# Designing an antibody Fv against porcine AWN

The target was the CUB domain of carbohydrate-binding protein AWN from Sus scrofa.

Target sequence: CGGVLRDPPGKIFNSDGPQKDCVWTIKVKPHFHVVLAIPPLNLSCGKEYVELLDGPPGSEIIGKICGGISLVFRSSSNIATIKYLRTSGQRASPFHIYYYAD

Starting Fv, numbered sequentially along each chain: VH: EVQLVQSGAEVKKPGASVKVSCKASGYSSRGVVLHWVRQAPGQGLEWIGGILIPIDYPKYRRKFQGRVTMTADTSTSTVYMELSSLRSEDTAVYYCTRASYKNLWNYFDYWGQGTLVTVSS VL: DVQVTQSPSSLSASVGDRVTITCRSSQSLLDDNGNNYFSWYLHKPGKAPQLLIYGASKRASGVPDRFSGSGSGTDFTLTISSLQPEDFATYYCLQLLNEEATFGQGTKVEIK

Structure prediction before any mutation:
């Protein structure tokens, strides 16, 4: 799970596996922005969540989500990062997040 | 700057359909989530559904499932809501609204001006 | 399904009064990160709704300081510290935790 993604448009898929934390970094061409299209997440709140970062890993966290209605996020630069985190023993909920250059 | 401009008022007979448009300007429409909320006379606000435009992913309140269709035309930055099999209780002002993207909290920050739909014999 | 119950359904008040409006959710809207999936709106006849408070307590841009939100989890309060003439309106709370958004029934604030 995780990795660096450079070929928009595309999607990430989260599934159950051995890793507790997954990190996807989306990089698009300079002068473009990353757009994330996020269908409703049905995660186990309190046990798993998604962090969205405006930039590479280590950047400001702009949101932590486990549910809600559909969301769109547009990065300020050409890089955005998605982190999936869960507690030990929690099965990973499957989900997709879609990414585009804008 | 950000604007949501809706189509004009409609008068329909019971059993007909209505299609309301909502045109976005002042931001890119590619990565937009738009929602529809209505208010019938003497009633509160009622969420109808929303559409995640880039992947054509509509989600409707269960009450409206089967009667409502939301679609998007990204070339014109316009979203449509179609409500079929109209009844008198569907008389309402229909609003489109945008889910905020700045801090990923689910809330509606910009609203269209509203479209009155009247269903009468 | 998450339900929100708003009270009172209406109230009469004078300019300068402190007004409180409450909402109770059928399930907690709070996540581990301290975020409440909850917001407050103002609605006047003939106008579109207007966002007042998001995240239970965060004032939206351009909203006067007299509006404040408090509470967390299942119990939420909107307070208007000193009611102004432009504040006579209907107020709605909104939960956004699950796949469906749910408004409260509304609280009509009328001039006394």

All structures and binding effects described here were computed, not measured.

## CDR-L3 and CDR-H3

The first variant, light-chain L97T with E100Y in CDR-L3, was predicted to weaken binding. Light-chain L97 had made a backbone hydrogen bond with target G68, while E100 had only grazed target I69. The variant could not be placed reliably on the target, so the cause stayed unclear, and the starting design remained the current lead.

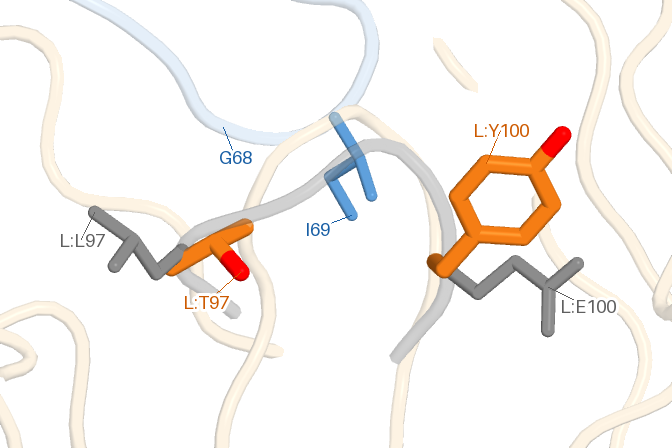
Light-chain L97T and E100Y overlaid on the earlier pose near target G68 and I69, with old side chains gray, new ones orange and target residues blue. In every panel, a dashed line is a polar contact in that particular model; the discussion ignores those that don't recur across predictions.

Pairing heavy-chain Y101F in CDR-H3 with light-chain E99R was expected to reduce affinity sharply. The tyrosine had lightly touched target V72, F73 and R74, and the glutamate had rested against target P40. One swap removed a hydroxyl and the other reversed a charge, but their effects could not be separated, and no dependable pose emerged.

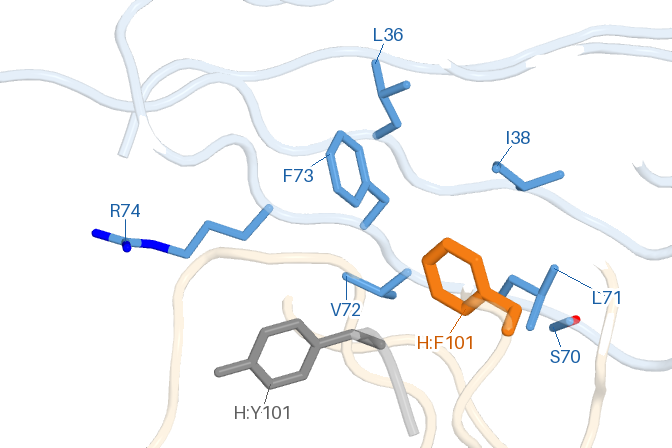
Heavy-chain Y101F overlaid on the earlier pose beside target V72, F73 and R74.

## CDR-H2 and CDR-L3

Heavy-chain I55F in CDR-H2, together with light-chain N98Y, left predicted binding about the same. The isoleucine had packed against target Y98, and the larger phenylalanine also reached target A37 and Y100. Light-chain position 98 still only brushed target G68 and I69. Heavy-chain Y57 gained a hydrogen bond to target Y98, but some packing against target P40, K64 and I69 was lost, perhaps offsetting the gains.

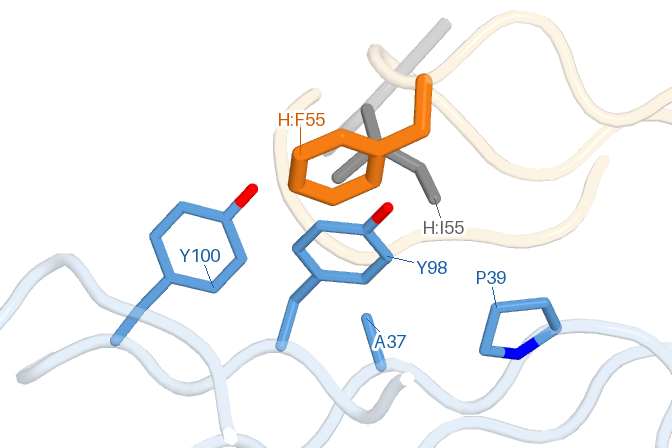
Heavy-chain I55F among target A37, P39, Y98 and Y100.

Light-chain L97Y alone was computed to be neutral. The hydrogen bond to target G68 survived, as suited a bond between backbones that needed no leucine side-chain atoms.

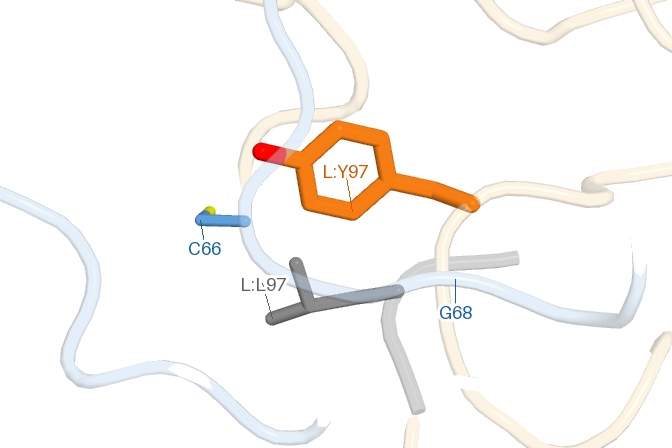
Light-chain L97Y near target C66 and G68.

Heavy-chain L52Y was predicted to diminish binding. This CDR-H2 leucine had nestled against target A37, P39 and S70, and the variant had no trustworthy pose. A rigid aromatic ring may have been too bulky for that space.

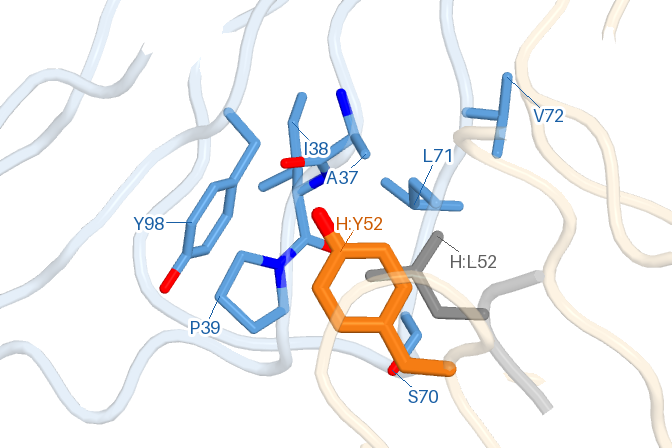
Heavy-chain L52Y with target A37, I38, P39 and S70.

The combination of heavy-chain Y101R and light-chain E99M was computed to be strongly unfavorable. No reliable structure showed what replaced the old contacts with target V72 to R74 and P40. An arginine near target R74 might have been repelled, although the swap was never tested alone.

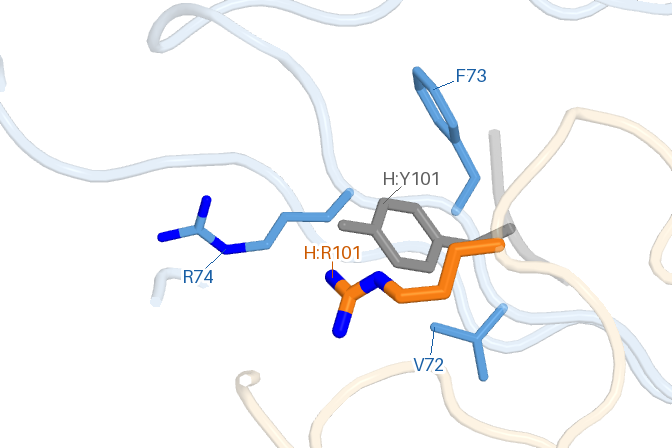
Heavy-chain Y101R overlaid on the earlier pose near target V72, F73 and R74.

Heavy-chain L52V with light-chain E99I was expected to reduce affinity greatly. The shorter valine may have underfilled the space by target A37, P39 and S70, while isoleucine put a branched, nonpolar group where glutamate had met target P40. With the binding mode unresolved, either swap could have been responsible.

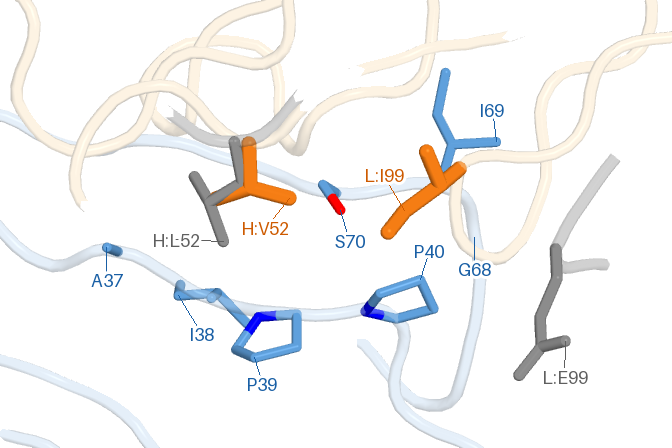
Heavy-chain L52V and light-chain E99I overlaid on the earlier pose by target A37, P39, P40 and S70.

A variant carrying heavy-chain L52F and light-chain D32R, in CDR-L1, was predicted to weaken binding. The aspartate had scarcely touched target G46, whereas the leucine had been well packed, and the new contacts were uncertain. Variants with tyrosine, valine and phenylalanine at heavy-chain 52 had now all fallen behind, suggesting that leucine's shape mattered.

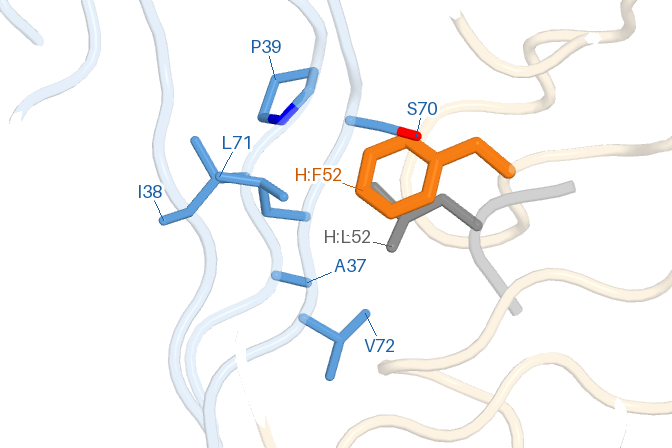
Heavy-chain L52F beside target A37, P39 and S70.

Heavy-chain Y57D in CDR-H2 plus light-chain E99N made little difference to expected affinity. Aspartate gave up most of the tyrosine's packing against target P39 and P40. However, the asparagine kept contact with P40 and heavy-chain K59 joined it, possibly compensating. Glutamate was evidently not essential at light-chain 99.

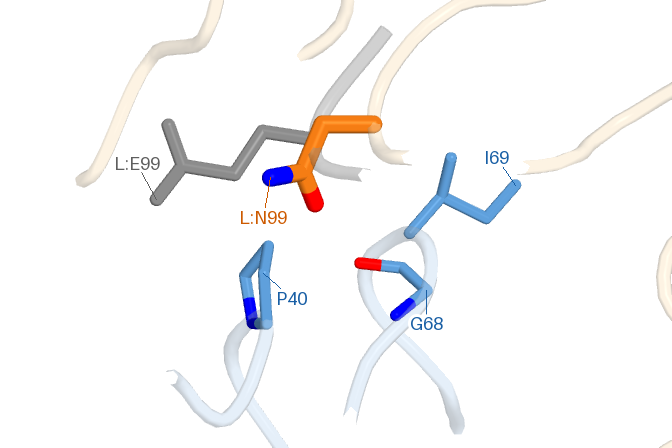
Light-chain E99N near target P40, G68 and I69.

## CDR-H3 and CDR-H1

Together, heavy-chain N106D and F108Y were predicted to diminish binding severely. Both original CDR-H3 residues had leaned on target I69. Adding a charge and a hydroxyl beside that hydrophobic side chain may have been costly, but there was no credible pose to check this against.

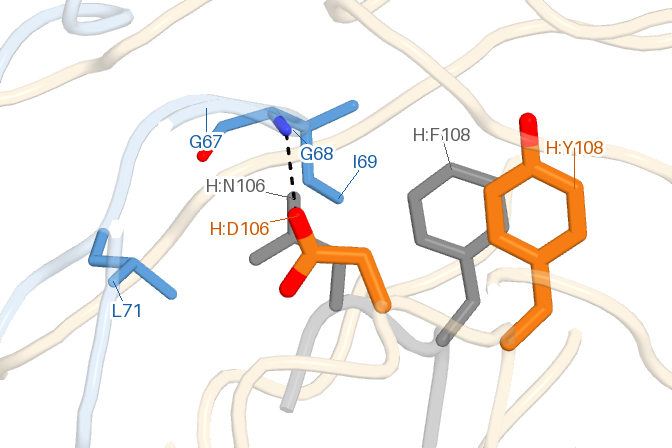
Heavy-chain N106D and F108Y around target G68, I69 and L71.

In CDR-H1, heavy-chain R30N was expected to leave affinity essentially unchanged. Arginine had skimmed target A101 and D102, while asparagine packed against target Y100 and hydrogen-bonded to the A101 backbone. The closer contacts did not explain the flat result.

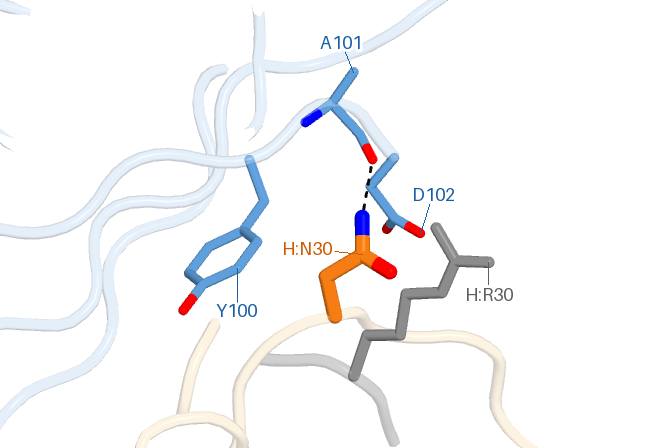
Heavy-chain R30N beside target Y100, A101 and D102.

Heavy-chain Y57E with N106Y was also computed to be neutral. The new tyrosine kept the contact with target I69, reached L71 and hydrogen-bonded to the S70 backbone. Meanwhile, the glutamate let go of target P39 and P40, and light-chain L96 lost its packing against I69, so gains and losses may have cancelled.

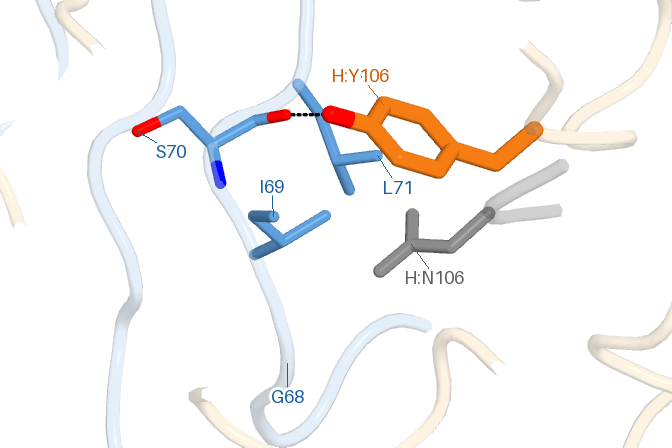
Heavy-chain N106Y with target I69, S70 and L71.

Predicted binding hardly moved with heavy-chain S100T. Neither serine nor threonine at this CDR-H3 position made lasting contact with the target, and the starting design was still the current lead.

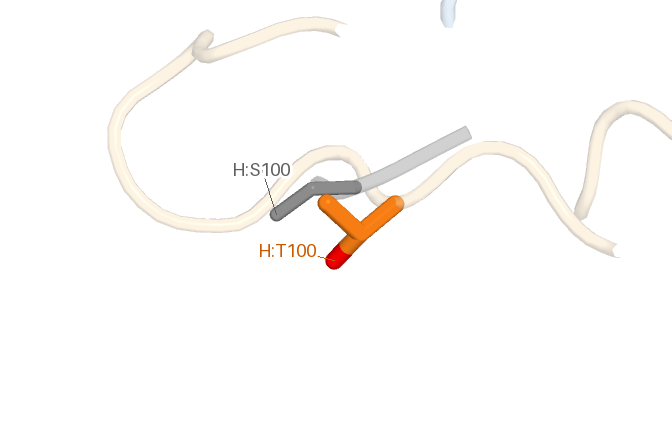
Heavy-chain S100T, with no target residue close enough to draw.

## Around target Y100

Heavy-chain P54Y in CDR-H2, combined with light-chain E99Y, had no clear effect on predicted binding. The heavy-chain tyrosine barely reached target Y100, where proline had fitted closely. The light-chain tyrosine traded target P40 for L41, N42 and G67, and hydrogen-bonded to the backbones of L43 and C66. Even with further hydrogen bonds to target K64 and G68, the richer contacts brought no computed advantage.

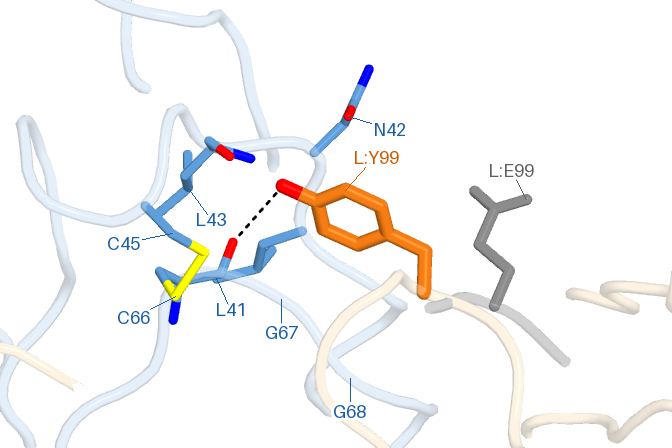
Light-chain E99Y among target L41, N42, L43, C66 and G67.

Heavy-chain G31Y was predicted to boost binding greatly, and this variant became the current lead. Lacking a side chain, the CDR-H1 glycine had only grazed target V35 and V72. Tyrosine packed against target V35, Y100 and D102, so its ring probably covered a partly hydrophobic strand surface that had been left open. Heavy-chain I55 also gained contact with target P39, while light-chain E99 lost target P40. As the only swap, G31Y accounted for the improvement.

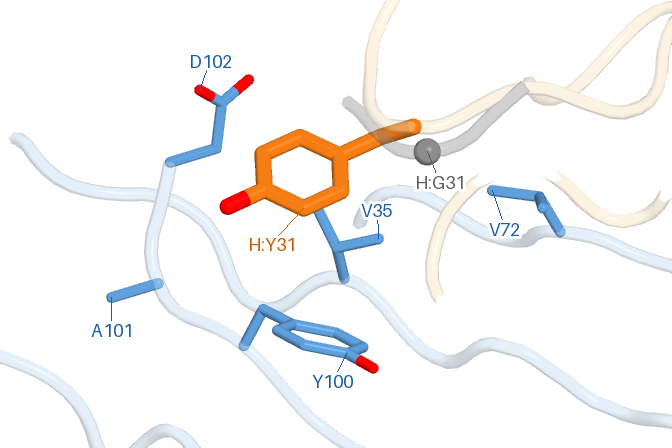
Heavy-chain G31Y with target V35, V72, Y100 and D102.

Added to that lead, heavy-chain I55W and N106F were computed to be highly unfavorable. Tryptophan exchanged the isoleucine's contacts with target P39 and Y98 for A37 and Y100, including a hydrogen bond to the latter. Phenylalanine only brushed target L71, where asparagine had brushed I69 as well.

Packing appeared elsewhere against target I69 and P40, but heavy-chain L52 lost target I38, heavy-chain P54 lost target A37, and heavy-chain Y101 lost its backbone hydrogen bond with target R74. The bulkier pair may have shifted the loops out of their fit.

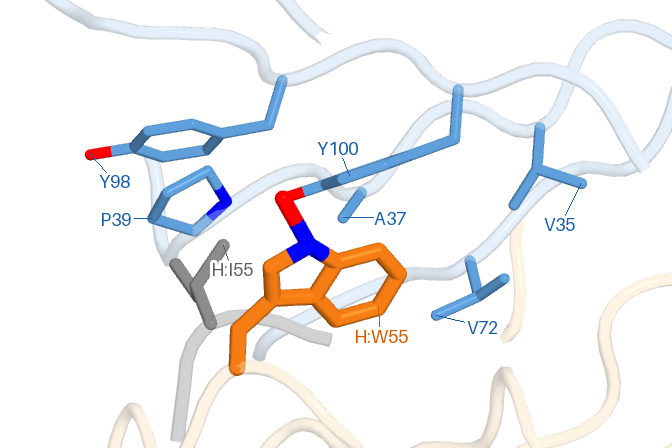
Heavy-chain I55W among target A37, P39, Y98 and Y100.

## The target loops at E60 and G68

Heavy-chain N103R with light-chain N98Q was expected to enhance affinity over the current lead, and both swaps were kept alongside heavy-chain G31Y. The CDR-H3 asparagine had made no stable contact, whereas the longer, positively charged arginine formed a salt bridge with target E60. Light-chain Q98 touched target G68 and I69 as faintly as its predecessor, and heavy-chain L104 lost contact with target L71. The salt bridge was the likeliest explanation, though no variant isolated it.

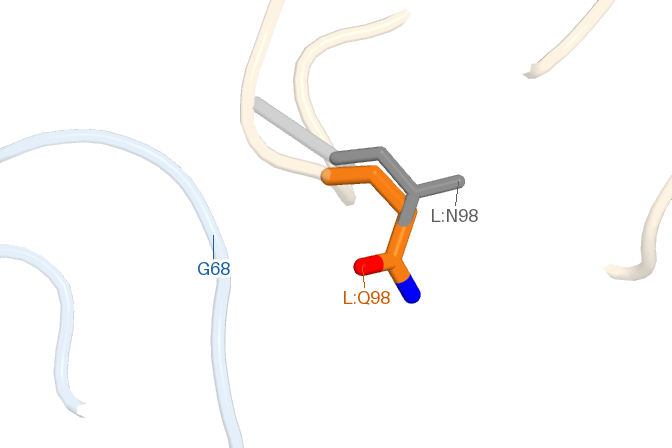
Light-chain N98Q beside target G68.

## The whole interface

The best design carried heavy-chain G31Y and N103R and light-chain N98Q. Together they were predicted to strengthen binding greatly over the start, with a confidently modelled interface.

Final Fv: VH: EVQLVQSGAEVKKPGASVKVSCKASGYSSRYVVLHWVRQAPGQGLEWIGGILIPIDYPKYRRKFQGRVTMTADTSTSTVYMELSSLRSEDTAVYYCTRASYKRLWNYFDYWGQGTLVTVSS VL: DVQVTQSPSSLSASVGDRVTITCRSSQSLLDDNGNNYFSWYLHKPGKAPQLLIYGASKRASGVPDRFSGSGSGTDFTLTISSLQPEDFATYYCLQLLQEEATFGQGTKVEIK

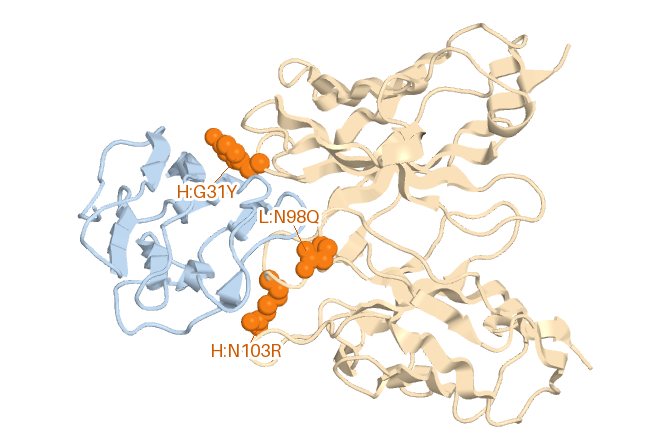
The final complex, with the target pale blue, the binder pale orange and side chains that differ from the start as orange spheres.

The predictions favored an interface carried mainly by the heavy chain. The clearest preference was for tyrosine at heavy-chain 31, against target V35, Y100 and D102. Nearby, the nonpolar heavy-chain L52, P54 and I55, with aromatic Y57, covered target A37 to P40, Y98 and Y100, while heavy-chain Y101 bonded to the backbone of target R74. A long, positive side chain at heavy-chain 103 appeared to suit target E60. Light-chain N33 and N35 supplied hydrogen bonds to the target backbone at I61 and I62, and light-chain L96 gave target I69 a hydrophobic partner.

The predictions argued against replacing heavy-chain L52 and, on evidence from paired swaps only, against changing heavy-chain Y101 or combining heavy-chain N106D with F108Y, heavy-chain I55W with N106F, or light-chain L97T with E100Y. Extra contacts alone often changed nothing. What the predictions favored was reaching unused target surface from positions that had contributed little, while preserving the CDR-H2 packing.